Side-chain swaps in a minibinder against a DUF6193 family protein

The target was a DUF6193 family natural product biosynthesis protein from Actinomycetes.

Target sequence: MTTTELSEVTGSAAAWLGGATPRELAAAWPFADFVAVADAYESGDRTELSWQQYRANKRDGLGEFVEAAMREPRLRRMYPFKSMWWMSFRPTSDEYPVPGPWVRPAGAGRFTVAESRQVTPEITYDAAEAVRVCLTEMDRLGVPSPEDLRSRDSGR

Starting binder sequence: SIRAILIVLAERVEALGDRGSASSSAFFLYDLLHQLANRVFEIIEDDSDDEDDSDEGEALMRQAMRIIARVERYHEDFYDRLRRR

Here is the predicted structure of the unmutated complex.
Amino acid sequence: MTTTELSEVTGSAAAWLGGATPRELAAAWPFADFVAVADAYESGDRTELSWQQYRANKRDGLGEFVEAAMREPRLRRMYPFKSMWWMSFRPTSDEYPVPGPWVRPAGAGRFTVAESRQVTPEITYDAAEAVRVCLTEMDRLGVPSPEDLRSRDSGR
Amino acid sequence: SIRAILIVLAERVEALGDRGSASSSAFFLYDLLHQLANRVFEIIEDDSDDEDDSDEGEALMRQAMRIIARVERYHEDFYDRLRRR
Repeated sequence: MTTTELSEVTGSAAAWLGGATPRELAAAWPFADFVAVADAYESGDRTELSWQQYRANKRDGLGEFVEAAMREPRLRRMYPFKSMWWMSFRPTSDEYPVPGPWVRPAGAGRFTVAESRQVTPEITYDAAEAVRVCLTEMDRLGVPSPEDLRSRDSGR
Repeated sequence: SIRAILIVLAERVEALGDRGSASSSAFFLYDLLHQLANRVFEIIEDDSDDEDDSDEGEALMRQAMRIIARVERYHEDFYDRLRRR
């Protein structure tokens, strides 16, 4: 997406304050990503959209980690969340605070894994190692599985 | 310009948070703003053509990071309100 396209997208922000629905915003601003986002909100499959969007990004330095994470079933079923340099996982695409851990590119196909975004560990990992460290940290942090949350919330 | 885009994004994030848009579409708007702000951050980070942009580029990067953090804060606060119902 170019800076021109970004300028056009920010121009539609006034429509958001006017109460436009997600579908109406997407229709008025036909970037493929926004239409897909609106459709995912209607269909409820936001998790798959996020995985595909993050896999498609070849410029953020996270590509090898995303590919490795997609091969790990425990991560693949979670909702991937990216902010700035960092990627983490939520147990649901619904709004759940991101518990950590946070993965960041460290250059040369290496990654750090930290409990918080305020810490920059010295140890780096390749993509497969970073996935294994994420799983260990998720266990230590008590991050629930998607099924744990669905079981608790399904009768509500 | 990138600076102008960041100014508009900052204004929209504050307006959305101030109005307390509690409709079901509020999460969509937070996600959209978050994606837009992160896209701008990525563009700033990827600018490889300018050797002398360390001060200007760093200022723009910090501004983008502040906007992203603000959207995330509003998103979490909104989530907390819904969970308490």

All structures and binding effects described here were predicted by a model, and experiments might show something different.

Design 1, carrying the binder swaps E42D+G57L, was a far poorer predicted binder than the starting sequence, which remained the parent. In helix 2, E42 had hydrogen-bonded to target N57 and formed a salt bridge with target K82, close to the like charge of target D60. G57, in helix 3, had no lasting target contact. The variant could not be placed reliably, so the effects of shortening the acid and replacing the glycine could not be separated.

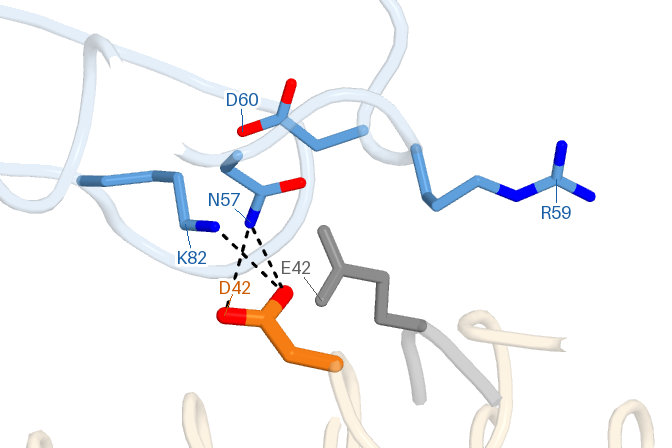
E42D beside target N57, R59, D60 and K82, with the old side chain in gray, the new one in orange and target residues in blue. In every panel, a dashed line is a polar contact in that particular model; the text counts only contacts that most of the models share.

Design 2, I5A+R83H, scored about level with the parent and was not kept. I5, in helix 1, had packed against target L6, whereas alanine only grazed target L6 and T10. The loop residue R83 had brushed target D153, and histidine made no persistent contact. The binder shifted and its L9 met target V9, which may have offset the lost hydrophobic packing.

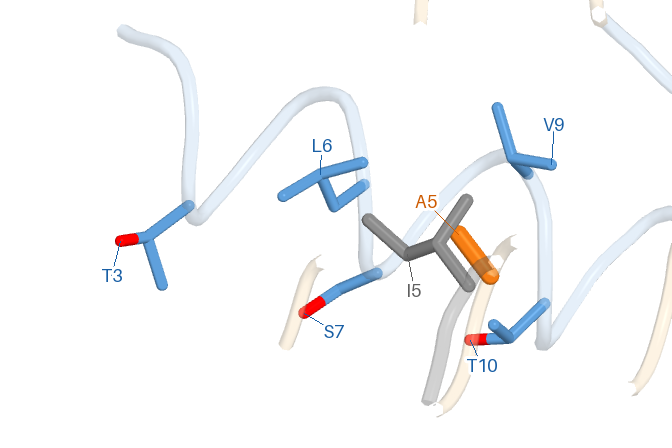
I5A with target T3, L6, S7, V9 and T10.

Design 3, R39E+Y79F, also left the calculation essentially unchanged and was set aside. Neither charge at position 39, in helix 2, engaged the target steadily. Binder Y79, in helix 3, had lain against target E95 and Y96 and hydrogen-bonded to the E95 backbone. Phenylalanine, lacking the hydroxyl, lost that bond but packed against target D94 and Y96, while binder R83 gained a salt bridge to target E95. The ring may therefore have mattered more than its hydroxyl.

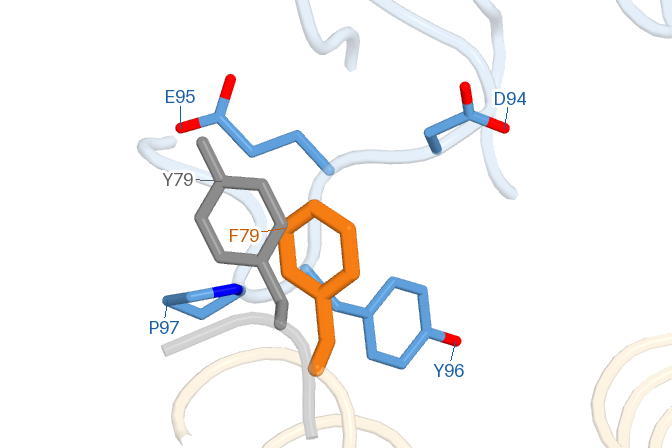
Y79F with target D94, E95, Y96 and P97.

Design 4, A15L+I68M, was strongly disfavored by the calculation and discarded. A15, in helix 1, had made no regular target contact, while I68, in helix 3, had rested on target M84. Either a bulkier residue within the binder or a more flexible partner for M84 could have been responsible, but no dependable pose emerged to distinguish them.

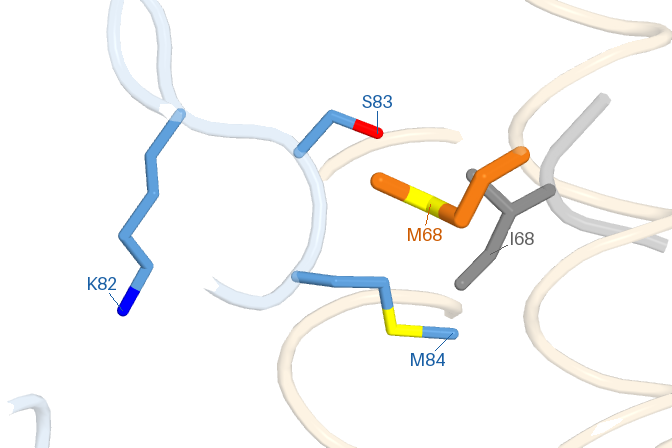
I68M with target K82, S83 and M84.

Design 5, F27H+E42D, was superior by the score and became the parent. H27, in helix 2, retained the backbone hydrogen bond that F27 had made to target Y41 and added packing against it. D42 preserved the bonds to target N57 and K82 and still lay near target D60. The new packing may have helped, although neither swap was tested alone. Since aspartate was tolerated here, G57L became the likelier cause of the result in design 1.

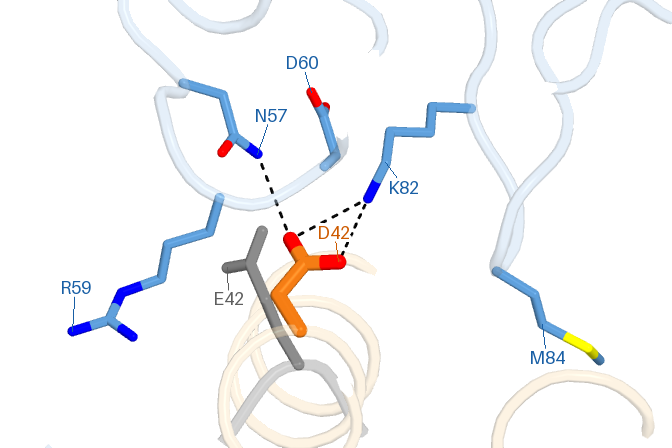
E42D with target N57, R59, D60, K82 and M84.

Design 6, L33F+I43V, proved far inferior by the score and was dropped. Both swaps lay in helix 2. L33 had packed against target W16, but phenylalanine met target V9 instead. Valine at 43 packed against target R59, which isoleucine had only skimmed. The pose moved, and binder I5, V8 and R12 lost their contacts with target L6, T10 and A13, respectively. The larger ring may have fitted poorly beside W16 and displaced helix 1.

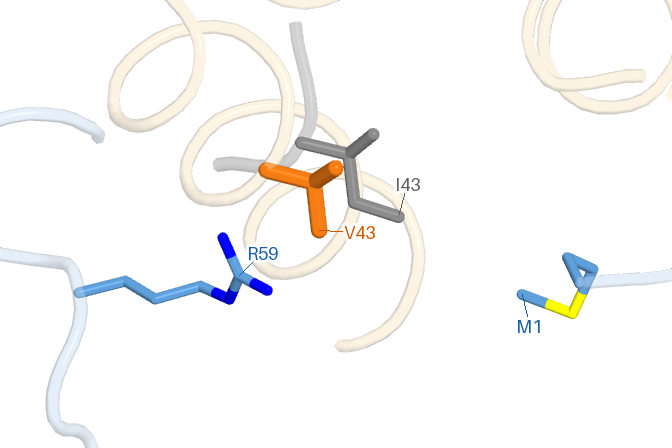
I43V with target M1 and R59.

Design 7, F28A+Y79Q, was expected to be a weaker binder than the parent and was not retained. F28, in helix 2, had spread over target P22, L25, V37, A38 and Y41, a largely nonpolar patch, whereas alanine met only target E42. Glutamine at 79 traded ring packing on target D94 and Y96 for contact with E95 and a hydrogen bond to the Y96 backbone. The binder moved and helix 1 again lost contacts. A new salt bridge from binder D31 to target R90 apparently did not compensate for removing both aromatic rings.

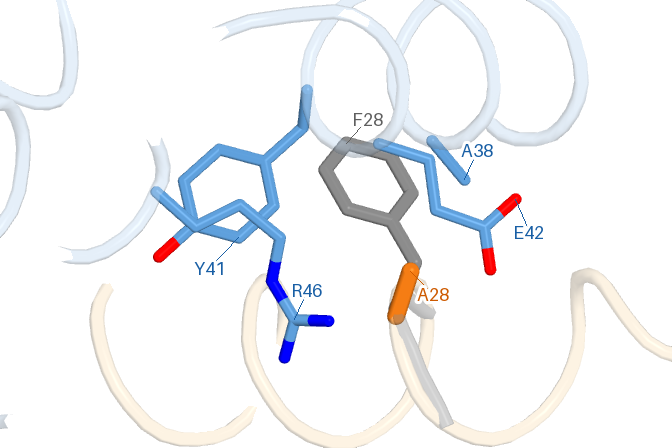
F28A with target A38, Y41, E42 and R46, the old binder laid onto the new pose.

Design 8, I5R+S25E, was a much poorer predicted binder, and the parent stood. I5 had made a hydrophobic contact with target L6, and S25, in helix 2, had hydrogen-bonded to the backbone of target A20. Long, charged side chains may have suited one or both sites badly, but the modelled complex was too uncertain to show how.

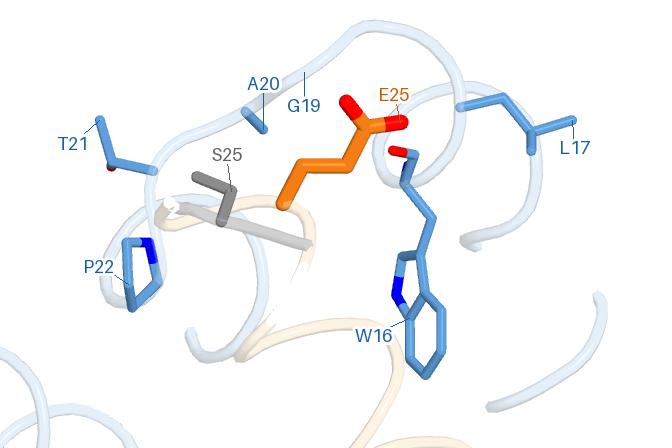
S25E with target W16, L17, G19, A20, T21 and P22, the variant laid onto the earlier design's pose.

Design 9, R12Q+L29D, was favored by the calculation and replaced the parent. R12, in helix 1, had packed against target A13, while glutamine only brushed target A13 and L17. L29, in helix 2, had packed against target W16 and L25, and aspartate kept no stable contact. These losses did not themselves explain the gain. Nearby, however, binder F28 left target P22 and L25 and reached R46, binder S25 released target A20, and binder H27 gained packing and a hydrogen bond to the backbone of target D94. The pair may have let this end of helix 2 settle onto a more suitable surface.

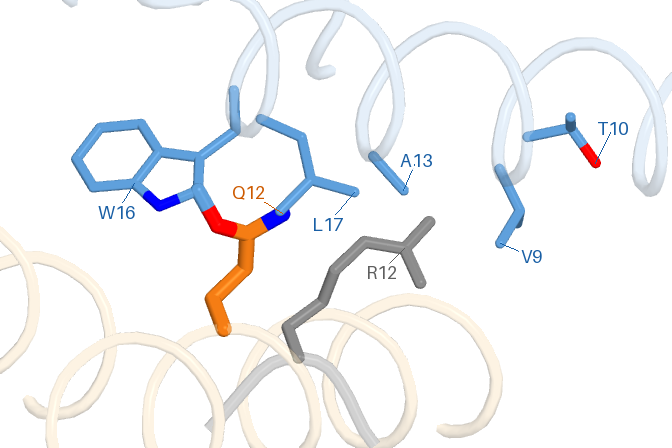
R12Q with target V9, T10, A13, W16 and L17.

Design 10, H34Q+E45D, fell far below the new parent by the score and was discarded. H34, in helix 2, had packed against the target strand residues F81 and S83. Glutamine kept F81, lost S83 and hydrogen-bonded to the backbone of target K82, as binder N38 now also did. Further along the helix, D45 maintained the hydrogen bond from E45 to target W85. The flat histidine ring may have fitted the strand in a way that added hydrogen bonds could not replace.

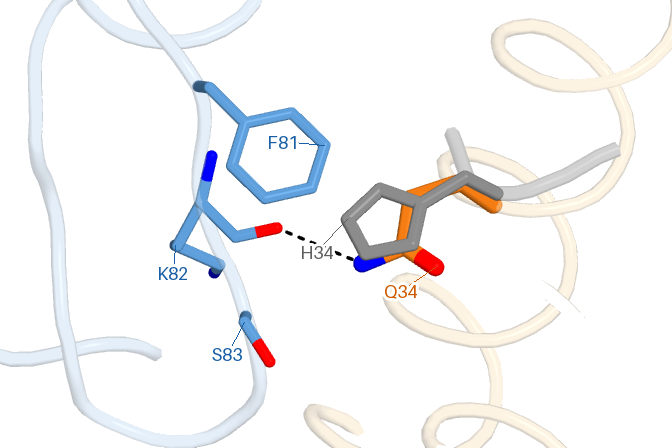
H34Q with target F81, K82 and S83.

Design 11, H34Q+D46E, was likewise expected to bind far more weakly and was rejected. In the parent, H34 lay on target F81 and S83, and D46, in helix 2, formed a salt bridge with target R59. No trustworthy pose was obtained for the variant. Glutamate conserved the charge at 46, so the recurring H34Q was the more plausible cause.

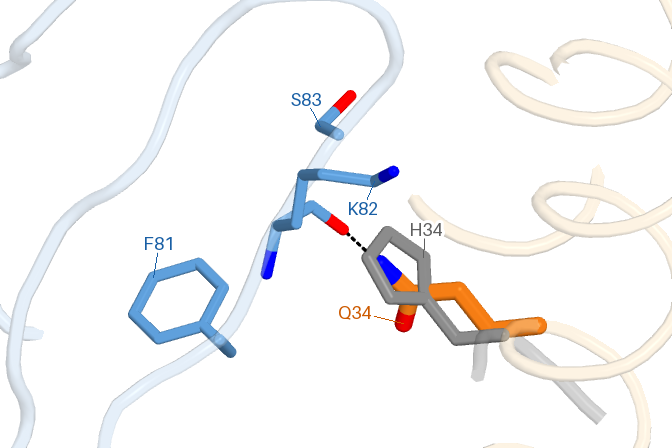
H34Q beside target F81, K82 and S83.

Design 12, F28L+D46E, was disfavored by the calculation and not carried forward. F28 had packed against target Y41, R46 and L49, but leucine reached only R46. E46 kept the salt bridge to target R59 and added packing there. The pose shifted, and although binder R39 found target D33 and F34, contacts were lost between binder H27 and target D94, binder D31 and target Y79, and binder Q35 and target S50. As in design 7, a smaller residue at 28 seemed less able to hold helix 2 in place.

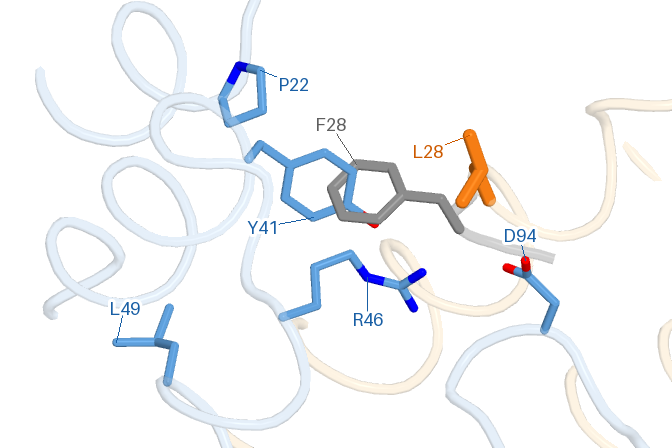
F28L with target P22, Y41, R46, L49 and D94.

Design 13, H34Q+V71I, was a far poorer predicted binder and left the parent unchanged. Q34 again held target F81 without S83, while binder N38 gained contacts with target K82. Neither valine nor isoleucine at 71, in helix 3, contacted the target consistently, yet binder M65 lost target W85 and binder E72 lost its backbone hydrogen bond to target Y96. The result fitted a preference for histidine at 34, though the extra bulk at 71 may also have disturbed helix 3.

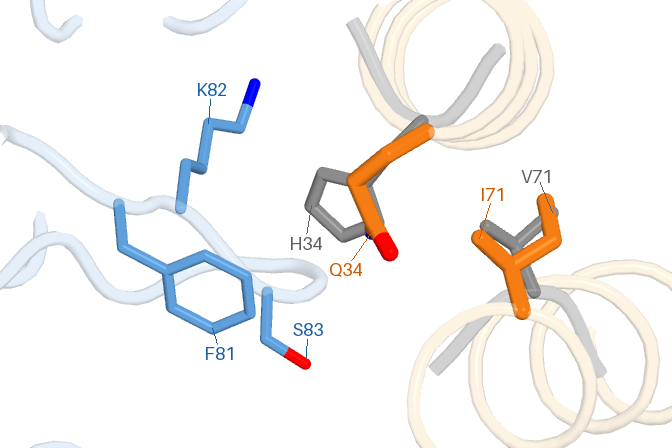
H34Q and V71I with target F81, K82 and S83.

Design 14, E45D+D46E, was neither favored nor disfavored, and the parent was retained. D45 still hydrogen-bonded to target W85, E46 still formed the salt bridge to target R59, and each added packing against its partner. Side-chain length appeared to matter little for these acids, which pointed further to H34Q in designs 10 and 11 and to F28L in design 12.

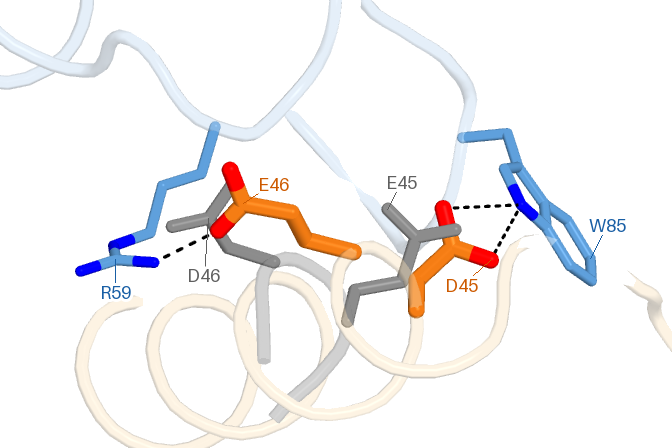
D46E and E45D with target R59 and W85.

Design 15, V71I+Y79Q, was greatly inferior by the score and was not adopted. Binder Y79 had hydrogen-bonded to target E95 and covered target E95, Y96 and P97, whereas glutamine packed only against Y96. I71 again made no sustained contact. Binder I43 lost target R59, and the bond from binder E72 to target Y96 disappeared, as in design 13. Loss of the ring probably contributed, but V71I could have shared the responsibility.

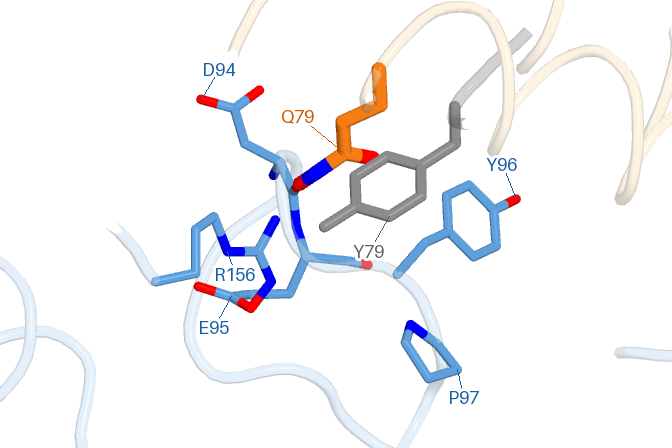
Y79Q with target D94, E95, Y96, P97 and R156.

The best overall was design 9, which differed from the start by R12Q+F27H+L29D+E42D. It was a far better predicted binder than the starting sequence, and its interface was modelled with confidence.

Final binder sequence: SIRAILIVLAEQVEALGDRGSASSSAHFDYDLLHQLANRVFDIIEDDSDDEDDSDEGEALMRQAMRIIARVERYHEDFYDRLRRR

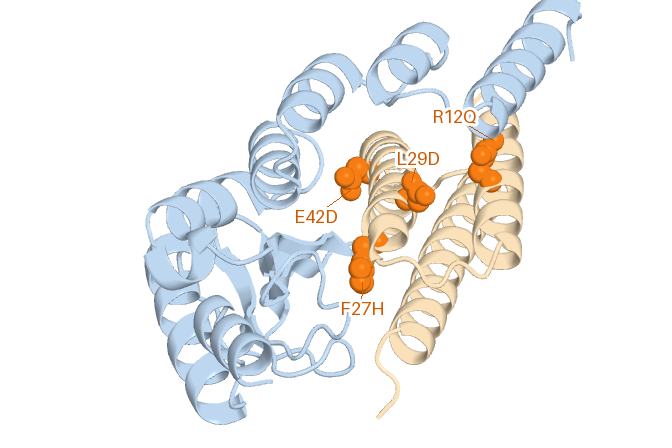
The whole final complex, with the target in pale blue, the binder in pale orange and side chains that differ from the start as orange spheres.

Overall, the predictions favored an interface carried by binder helices 2 and 3, with rings at several positions: phenylalanine at 28 against target Y41, R46 and L49, histidine at 34 on target F81 and S83, and tyrosine at 79 over target E95, Y96 and P97. Phenylalanine also served at 79 in an earlier parent. Histidine at 27, beside target D94, and polar residues at 12 and 29 were favored as parts of paired swaps. Acids suited binder positions 42, 45 and 46, facing target K82, W85 and R59, respectively, and either length was tolerated.

The final model also placed the nonpolar binder residues F41, M65 and I68 around target M84, paired binder D31 with target R46 and R90, and paired binder E72 with target R117, although no swap tested these contacts in isolation. The calculations argued against glutamine at 34 or 79 and smaller residues at 28. More tentatively, they discouraged added bulk at 33 and at 15, 57 and 71, even though these last positions had no lasting contact with the target.